# Minibinder mutations against a Psychrobacter STAS/SEC14 domain-containing protein

Target: MTYILTQPSKHHIELTINGKISSDDMKHLLDEWMQATASMTEADPNTELQNATLLYRINSFAMPSFSAVMVEMKRMPELWATMKYFGKMAVISEQQWLQKVAEIEGWMIPNLDIKGFNPEDESAARIWLGIQD

Starting binder (87 residues): MSKKERREKKMKYFYEILKIIEDKIEELLKEIAELKKEIKEEDNEEKREKLRELIEELKDVTAFYIFNLFLFKFIFKKEEEEEEEEQ

The two are predicted to dock like this:
Amino acid sequence: MTYILTQPSKHHIELTINGKISSDDMKHLLDEWMQATASMTEADPNTELQNATLLYRINSFAMPSFSAVMVEMKRMPELWATMKYFGKMAVISEQQWLQKVAEIEGWMIPNLDIKGFNPEDESAARIWLGIQD
Amino acid sequence: MSKKERREKKMKYFYEILKIIEDKIEELLKEIAELKKEIKEEDNEEKREKLRELIEELKDVTAFYIFNLFLFKFIFKKEEEEEEEEQ
Repeated sequence: MTYILTQPSKHHIELTINGKISSDDMKHLLDEWMQATASMTEADPNTELQNATLLYRINSFAMPSFSAVMVEMKRMPELWATMKYFGKMAVISEQQWLQKVAEIEGWMIPNLDIKGFNPEDESAARIWLGIQD
Repeated sequence: MSKKERREKKMKYFYEILKIIEDKIEELLKEIAELKKEIKEEDNEEKREKLRELIEELKDVTAFYIFNLFLFKFIFKKEEEEEEEEQ
């Protein structure tokens, strides 16, 4: 599969990218993301946002197709609204330049820390996120 | 922090991101140029496959650069809208 999205606990999402994302892949991925993040507030809609976590594995860097990018951009307002739920995101990638870009993107988002990790350091990423498997 | 200072700080981060991606593009262009010289001197399928991989990576990193331009434009617009709603 080109991507796998799981929600091992209410406030923790894991996303793995294994290849090029098609427009159909992007539609399903975004639907799954929206459903997972909506579930974070279902039990207590009046409570302040939780500090959710993301483990984001990029096993293969390949840009989504042009049509998939258009799907993502059309839904960007919805996606952006979900970023407020997250306090920490760990990015797992072999590529140091990509890790750094992600970290700087986190500096632009209030109350969000993004940290890059090499694939061999995934256990350190899980500790940093505050999760134990 | 003033509105001007927040915008300037976000612009600095954005330019830093673009520089990192530009440096990766330049690295790929150098690798492609060197491999083309090697193929001209000794051509084989292993080198040709590597060249195709580098060209695809260059296309992907370039598309990522353009995506970041659009993403920043979106972020800047959302900041403006939030400021207008607060006033």

The site on this STAS/SEC14 domain-containing protein is largely hydrophobic. Binder helix 1 lies along the target helix bearing Trp97, Val101, Ile104 and Met108. Binder helix 2 reaches from the target's Phe61–Met63 loop across Val69, Met73 and Met76 to Trp80.

Nothing here is measured in a lab: structures and outcomes alike are computed. Each variant is built on and compared with the baseline, the best design so far. Mutations are always in the binder.

## p.Phe72Tyr and p.Ile75Val

This variant is predicted to bind much worse. Phe72 rests against target Met108 and Ile75 against target Trp80, but neither replacement keeps a stable contact. The added hydroxyl and the shorter side chain may both fit these nonpolar surfaces poorly.

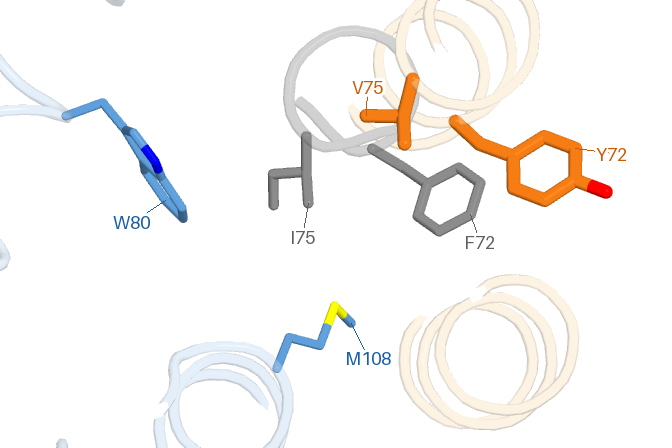
p.Phe72Tyr and p.Ile75Val by target Trp80 and Met108, with old side chains gray, new ones orange and target residues blue. Each close-up shows one of several predicted models, with close polar atoms joined by dashes; only those that persist from model to model count as bonds in the text.

## p.Phe64Leu and p.Phe72Trp

Predicted affinity decreases sharply. Leu64 keeps target Phe61, Met63 and Trp97 but misses Leu98 and Val101, which Phe64 reaches. Trp72 still meets target Met108. The reduced coverage may matter, though the two mutations cannot be separated.

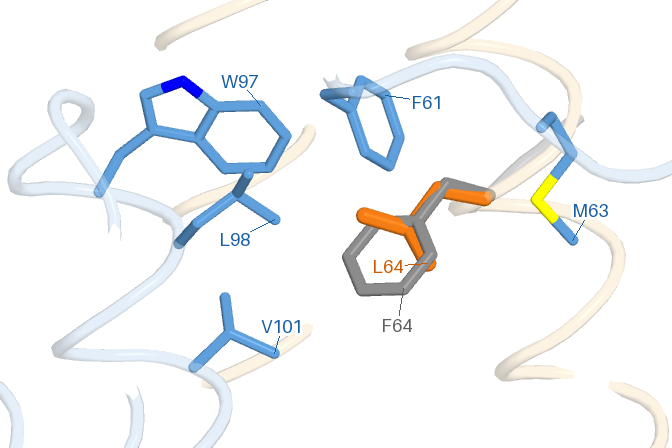
p.Phe64Leu among target Phe61, Met63, Trp97, Leu98 and Val101.

## p.Lys10Tyr and p.Phe72Trp

The predicted effect is negative. Lys10 only grazes target Met108, whereas Tyr10 lies against it and hydrogen-bonds to its backbone. However, Trp72 lacks Phe72's hold on that methionine, and binder Ile17, Phe67 and Leu71 lose target Glu105, Glu72 and Met76, respectively. These losses apparently outweigh the gain.

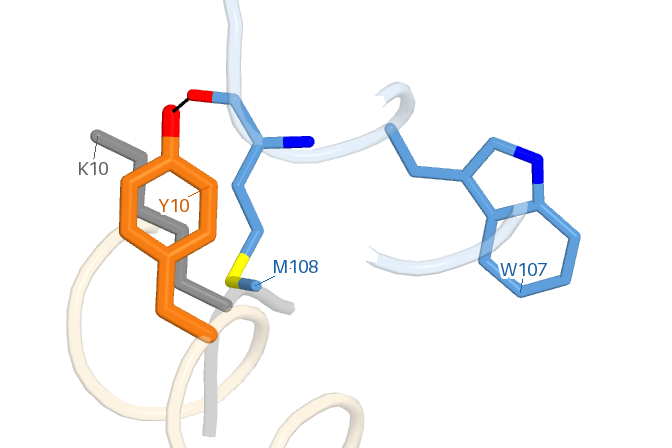
p.Lys10Tyr beside target Trp107 and Met108.

## p.Ile20Val and p.Val61Ile

The pair underperforms badly in silico. Val20 retains target Trp97, Lys100 and Val101, and Ile61 retains Trp97. Binder Phe67 loses target Glu72, but the contacts hardly explain so large a drop.

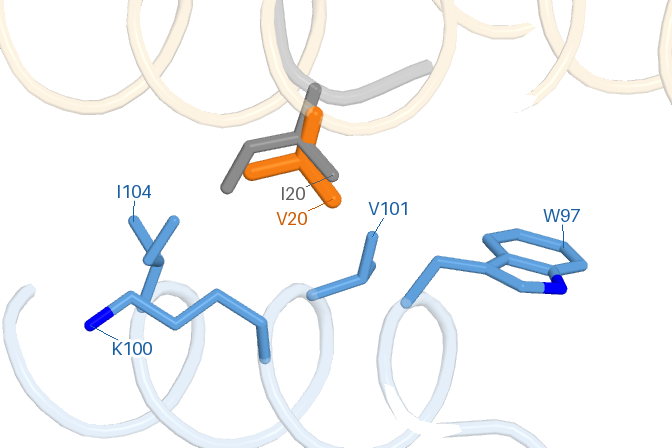
p.Ile20Val facing target Trp97, Lys100, Val101 and Ile104.

## p.Phe14Tyr and p.Leu71Tyr

This is a poorer predicted binder. Tyr14 engages target Met108 more fully than Phe14, while position 71 switches from target Met76 to Met73. Binder Ile17, Phe64 and Phe67 lose target Glu105, Leu98 and Glu72, respectively, suggesting that the bulkier side chains shift the fit.

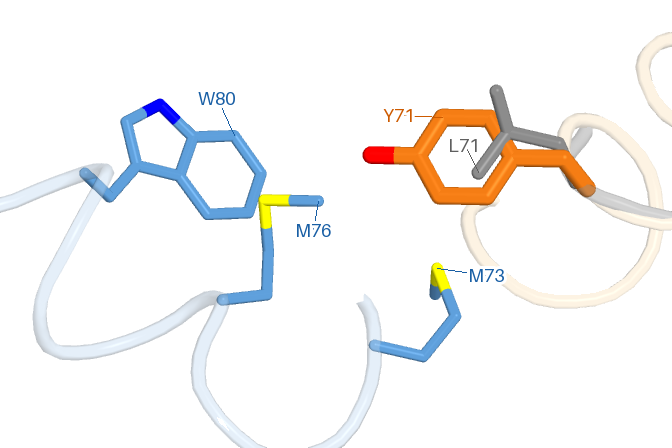
p.Leu71Tyr near target Met73, Met76 and Trp80, with the old binder laid onto the new pose.

## p.Ile20Val and p.Asp60Thr

Predicted affinity falls steeply. Val20 keeps the partners of Ile20, while position 60 trades target Ala62 and Met63 for Phe61. Binder Phe72 also leaves target Met108. Valine, one carbon shorter, may fill its site less snugly, but its effect is not isolated.

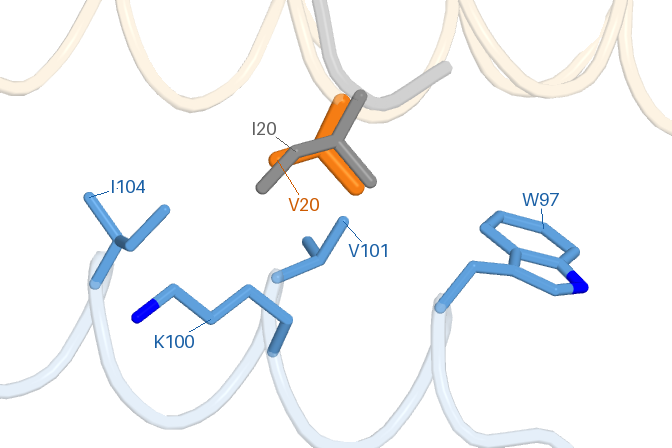
p.Ile20Val against target Trp97, Lys100, Val101 and Ile104.

## p.Ile17Trp and p.Phe70Ile

The predicted effect is strongly negative. In the baseline, Ile17 nestles among target Val101, Ile104 and Glu105, and Phe70 skims target Met73. The variant cannot be placed reliably on the target, so its contacts are unknown. Tryptophan may be too large for position 17.

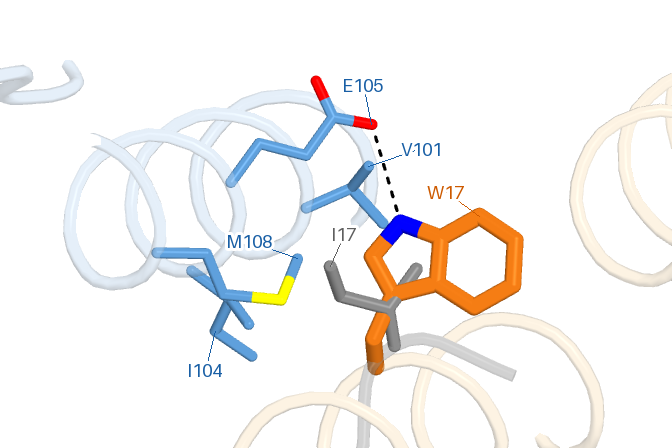
p.Ile17Trp with target Val101, Ile104, Glu105 and Met108.

## p.Leu71Ile and p.Lys78Arg

This variant is predicted to bind worse. Ile71 gives up Leu71's contact with target Met76 and only brushes Met73. Arg78 loses Lys78's faint contact with target Trp80, and binder Phe72 loses target Met108. Branching nearer the backbone may suit position 71 less well.

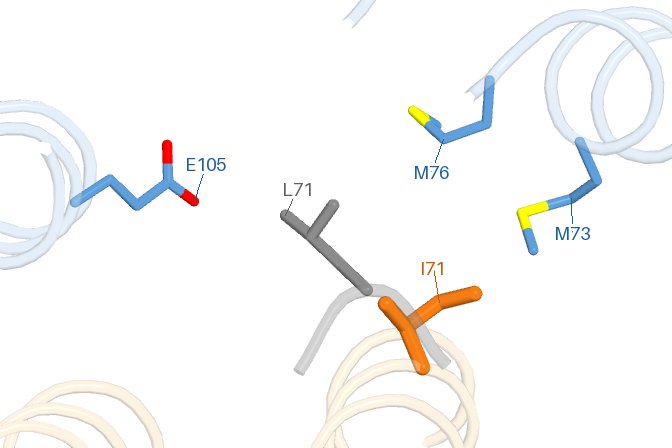
p.Leu71Ile near target Met73, Met76 and Glu105.

## p.Tyr13Leu and p.Phe70Tyr

Predicted affinity is essentially unchanged, and the baseline stays. Leu13 covers target Ile104, Trp107 and Met108 as Tyr13 does, so a ring seems dispensable here. Tyr70, like Phe70, makes only marginal contact with target Met73.

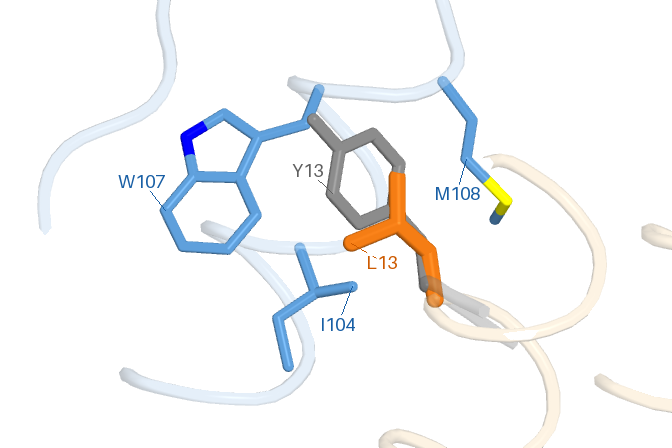
p.Tyr13Leu over target Ile104, Trp107 and Met108.

## p.Ile20Gln and p.Asp60Thr

The result is a far poorer predicted binder. Gln20 keeps target Lys100 and Val101 but loses Trp97, and Thr60 keeps target Met63 but loses Ala62. A polar amide is probably a weak substitute for isoleucine beside the tryptophan ring.

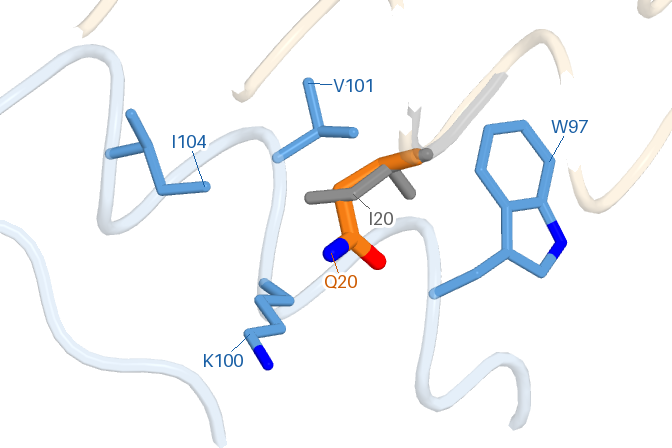
p.Ile20Gln facing target Trp97, Lys100, Val101 and Ile104.

## p.Ile17Glu and p.Ile20Glu

Predicted affinity decreases greatly. Glu17 keeps Ile17's partners but brings a negative charge close to target Glu105, while Glu20 retains only target Lys100. Binder Asp60 gains a salt bridge with target Lys20, yet binder Tyr13, Ala63 and Phe72 all lose contacts. Charge repulsion and lost hydrophobic cover are likely causes.

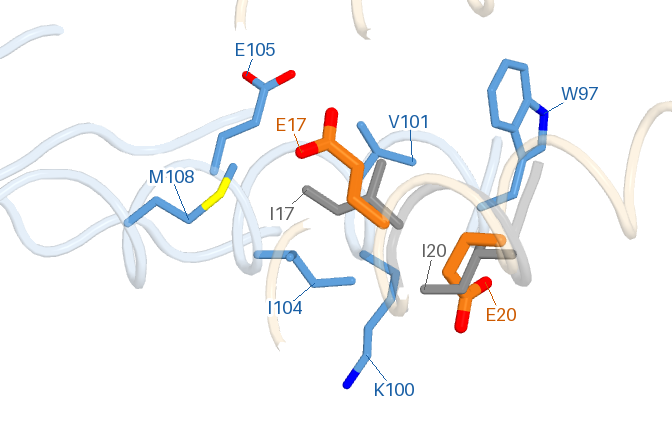
p.Ile17Glu and p.Ile20Glu along target Trp97, Lys100, Val101, Ile104, Glu105 and Met108.

## p.Phe64Met and p.Phe74Leu

In silico, this variant underperforms by a wide margin. Met64 keeps only target Trp97 and Leu98, and Leu74 loses Phe74's hold on target Met76, Pro77 and Trp80. Binder Phe70 gains target Met73, but Phe72 loses target Met108. Leucine may be too small to replace the ring at position 74.

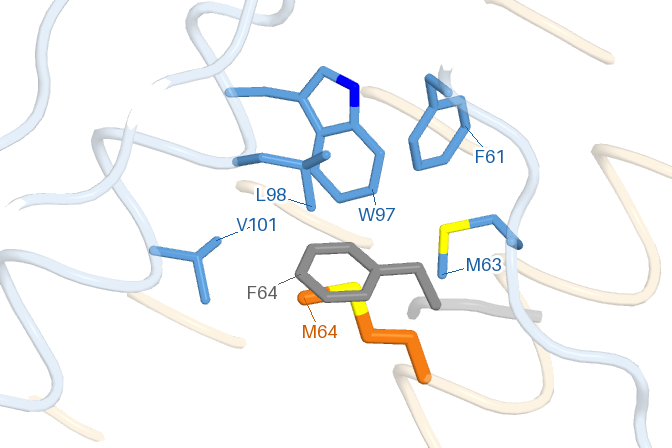
p.Phe64Met among target Phe61, Met63, Trp97, Leu98 and Val101.

## p.Tyr13Phe and p.Ile75Leu

The combination is predicted to bind far worse. Phe13 preserves Tyr13's contacts with target Ile104, Trp107 and Met108, whereas Leu75 loses target Trp80. Since valine also loses that contact, isoleucine's shape may matter at position 75.

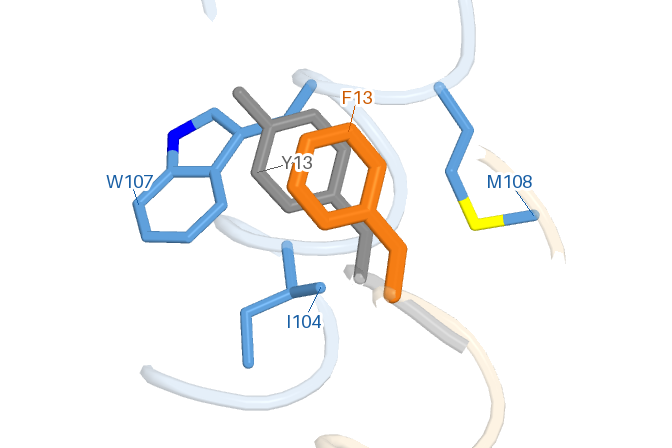
p.Tyr13Phe over target Ile104, Trp107 and Met108.

## p.Lys9Arg and p.Asp60Gly

Predicted affinity increases, and both mutations enter the baseline. Neither Lys9 nor Arg9 holds a contact with the target. Asp60 sits against target Ala62 and Met63, while Gly60 only skims Met63 and Pro64.

Binder Glu56 now forms a salt bridge with target Lys20, and binder Ala63 and Ile66 reach target Phe66. Meanwhile binder Ala63 and Phe67 leave target Met63, and Phe64 leaves target Phe61. Removing the side chain plausibly lets helix 2 settle differently against the loop, though a contribution from Arg9 cannot be excluded.

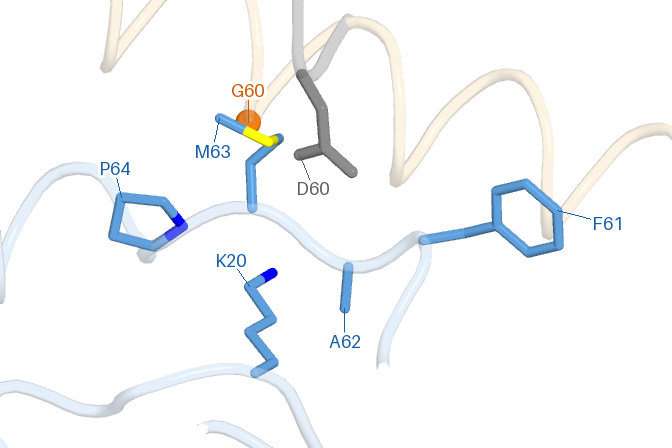
p.Asp60Gly beside target Lys20, Phe61, Ala62, Met63 and Pro64.

## p.Lys24Ile and p.Phe67Thr

The variant underperforms the new baseline in silico. Ile24 meets target Trp97 just as Lys24 does. Phe67 spans target Val69, Glu72 and Met76, but Thr67 only grazes the first two, probably leaving a gap.

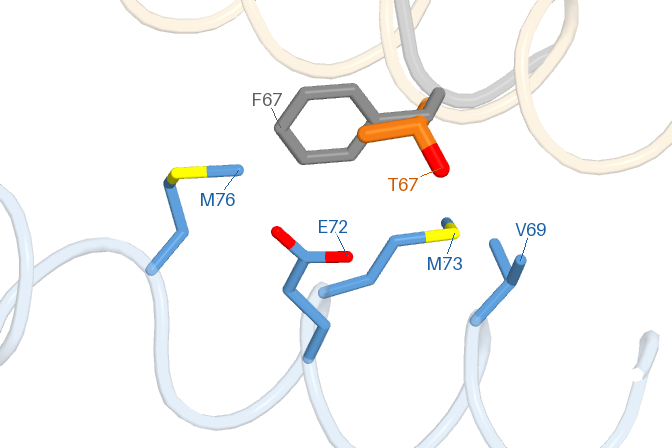
p.Phe67Thr near target Val69, Glu72, Met73 and Met76.

## p.Ile20Val and p.Gly60Asp

Predicted affinity drops a long way. Val20 again keeps Ile20's partners. Asp60 returns to target Ala62 and Met63, and binder Phe64 and Phe67 regain their earlier loop contacts. The salt bridge to target Lys20 and the contacts with target Phe66 disappear. This supports a link between glycine and the rearrangement, although Val20 may share in the drop.

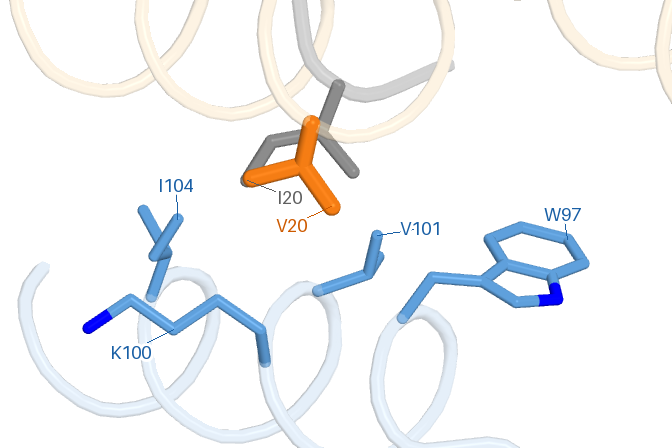
p.Ile20Val beside target Trp97, Lys100, Val101 and Ile104.

## p.Glu16Gln and p.Ile17Glu

The predicted effect is large and negative. Gln16 loosens Glu16's contact with target Ile104, and Glu17 again places like charge near target Glu105, which probably repels it. Binder Ile21 gains target Val101, but Tyr13 loses target Ile104 and Ile75 loses target Met108.

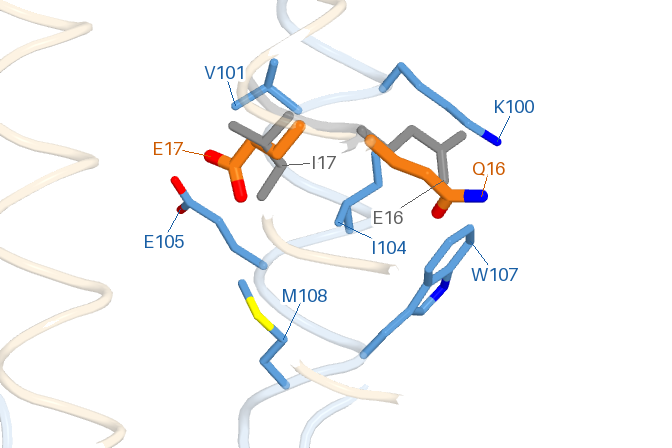
p.Glu16Gln and p.Ile17Glu along target Lys100, Val101, Ile104, Glu105, Trp107 and Met108.

## p.Glu57Tyr and p.Phe64Ile

This is a better predicted binder, and both mutations are carried forward. Glu57 only brushes target Phe61 and Gln95. Tyr57 lies against target Phe61, Met63 and Gln95 and hydrogen-bonds to Gln95 and Trp97. Ile64 keeps target Met63 and Trp97, exchanging Leu98 and Val101 for Pro64.

Binder Ile21 gains target Val101 and Asn68 hydrogen-bonds to target Glu105, while binder Ala63 loses target Phe66. Tyrosine's ring and hydroxyl seem well suited to this partly polar patch and may offset the smaller residue at 64, but neither mutation is tested alone.

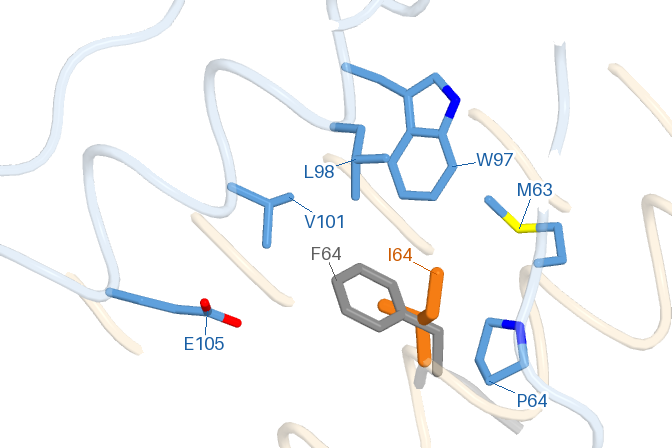
p.Phe64Ile among target Met63, Pro64, Trp97, Leu98, Val101 and Glu105.

## Final design

The overall best design carries p.Lys9Arg, p.Glu57Tyr, p.Asp60Gly and p.Phe64Ile. It is predicted to bind far better than the start, with a confidently modelled interface.

Final binder: MSKKERRERKMKYFYEILKIIEDKIEELLKEIAELKKEIKEEDNEEKREKLRELIEYLKGVTAIYIFNLFLFKFIFKKEEEEEEEEQ

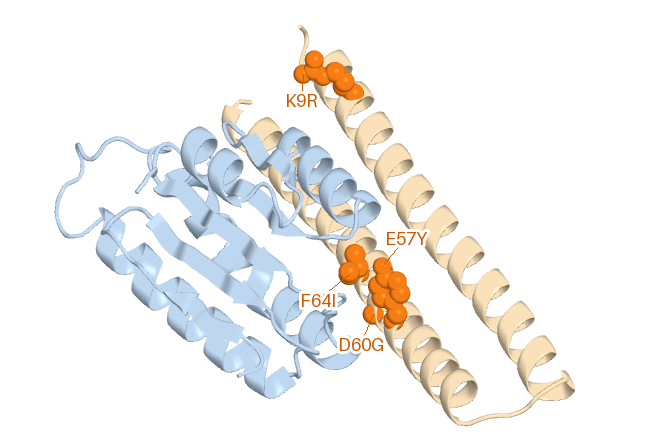
The final complex, with the target pale blue, the binder pale orange and side chains that differ from the start as orange spheres.

## What this target wants from a binder

Every variant pairs two mutations, so these preferences are inferences. On binder helix 1, the predictions favor isoleucine at 17 and 20, covering target Trp97, Val101 and Ile104. Position 13 accepts tyrosine or leucine against target Ile104, Trp107 and Met108.

On helix 2, they favor Gly60 beside the target loop, Glu56 paired with target Lys20, and Tyr57 together with Ile64 around target Met63 and Trp97. Binder Asn68 offers a polar partner to target Glu105. Hydrophobic side chains carry the rest: Phe67, Leu71 and Phe74 around target Met76, Phe72 at target Met108, and Ile75 at target Trp80.

The predictions argue against glutamate or tryptophan at binder position 17, smaller or polar residues at 20 and 67, and a return to aspartate at 60. Even conservative swaps at 71, 72, 74 and 75 appear only in variants predicted to bind worse.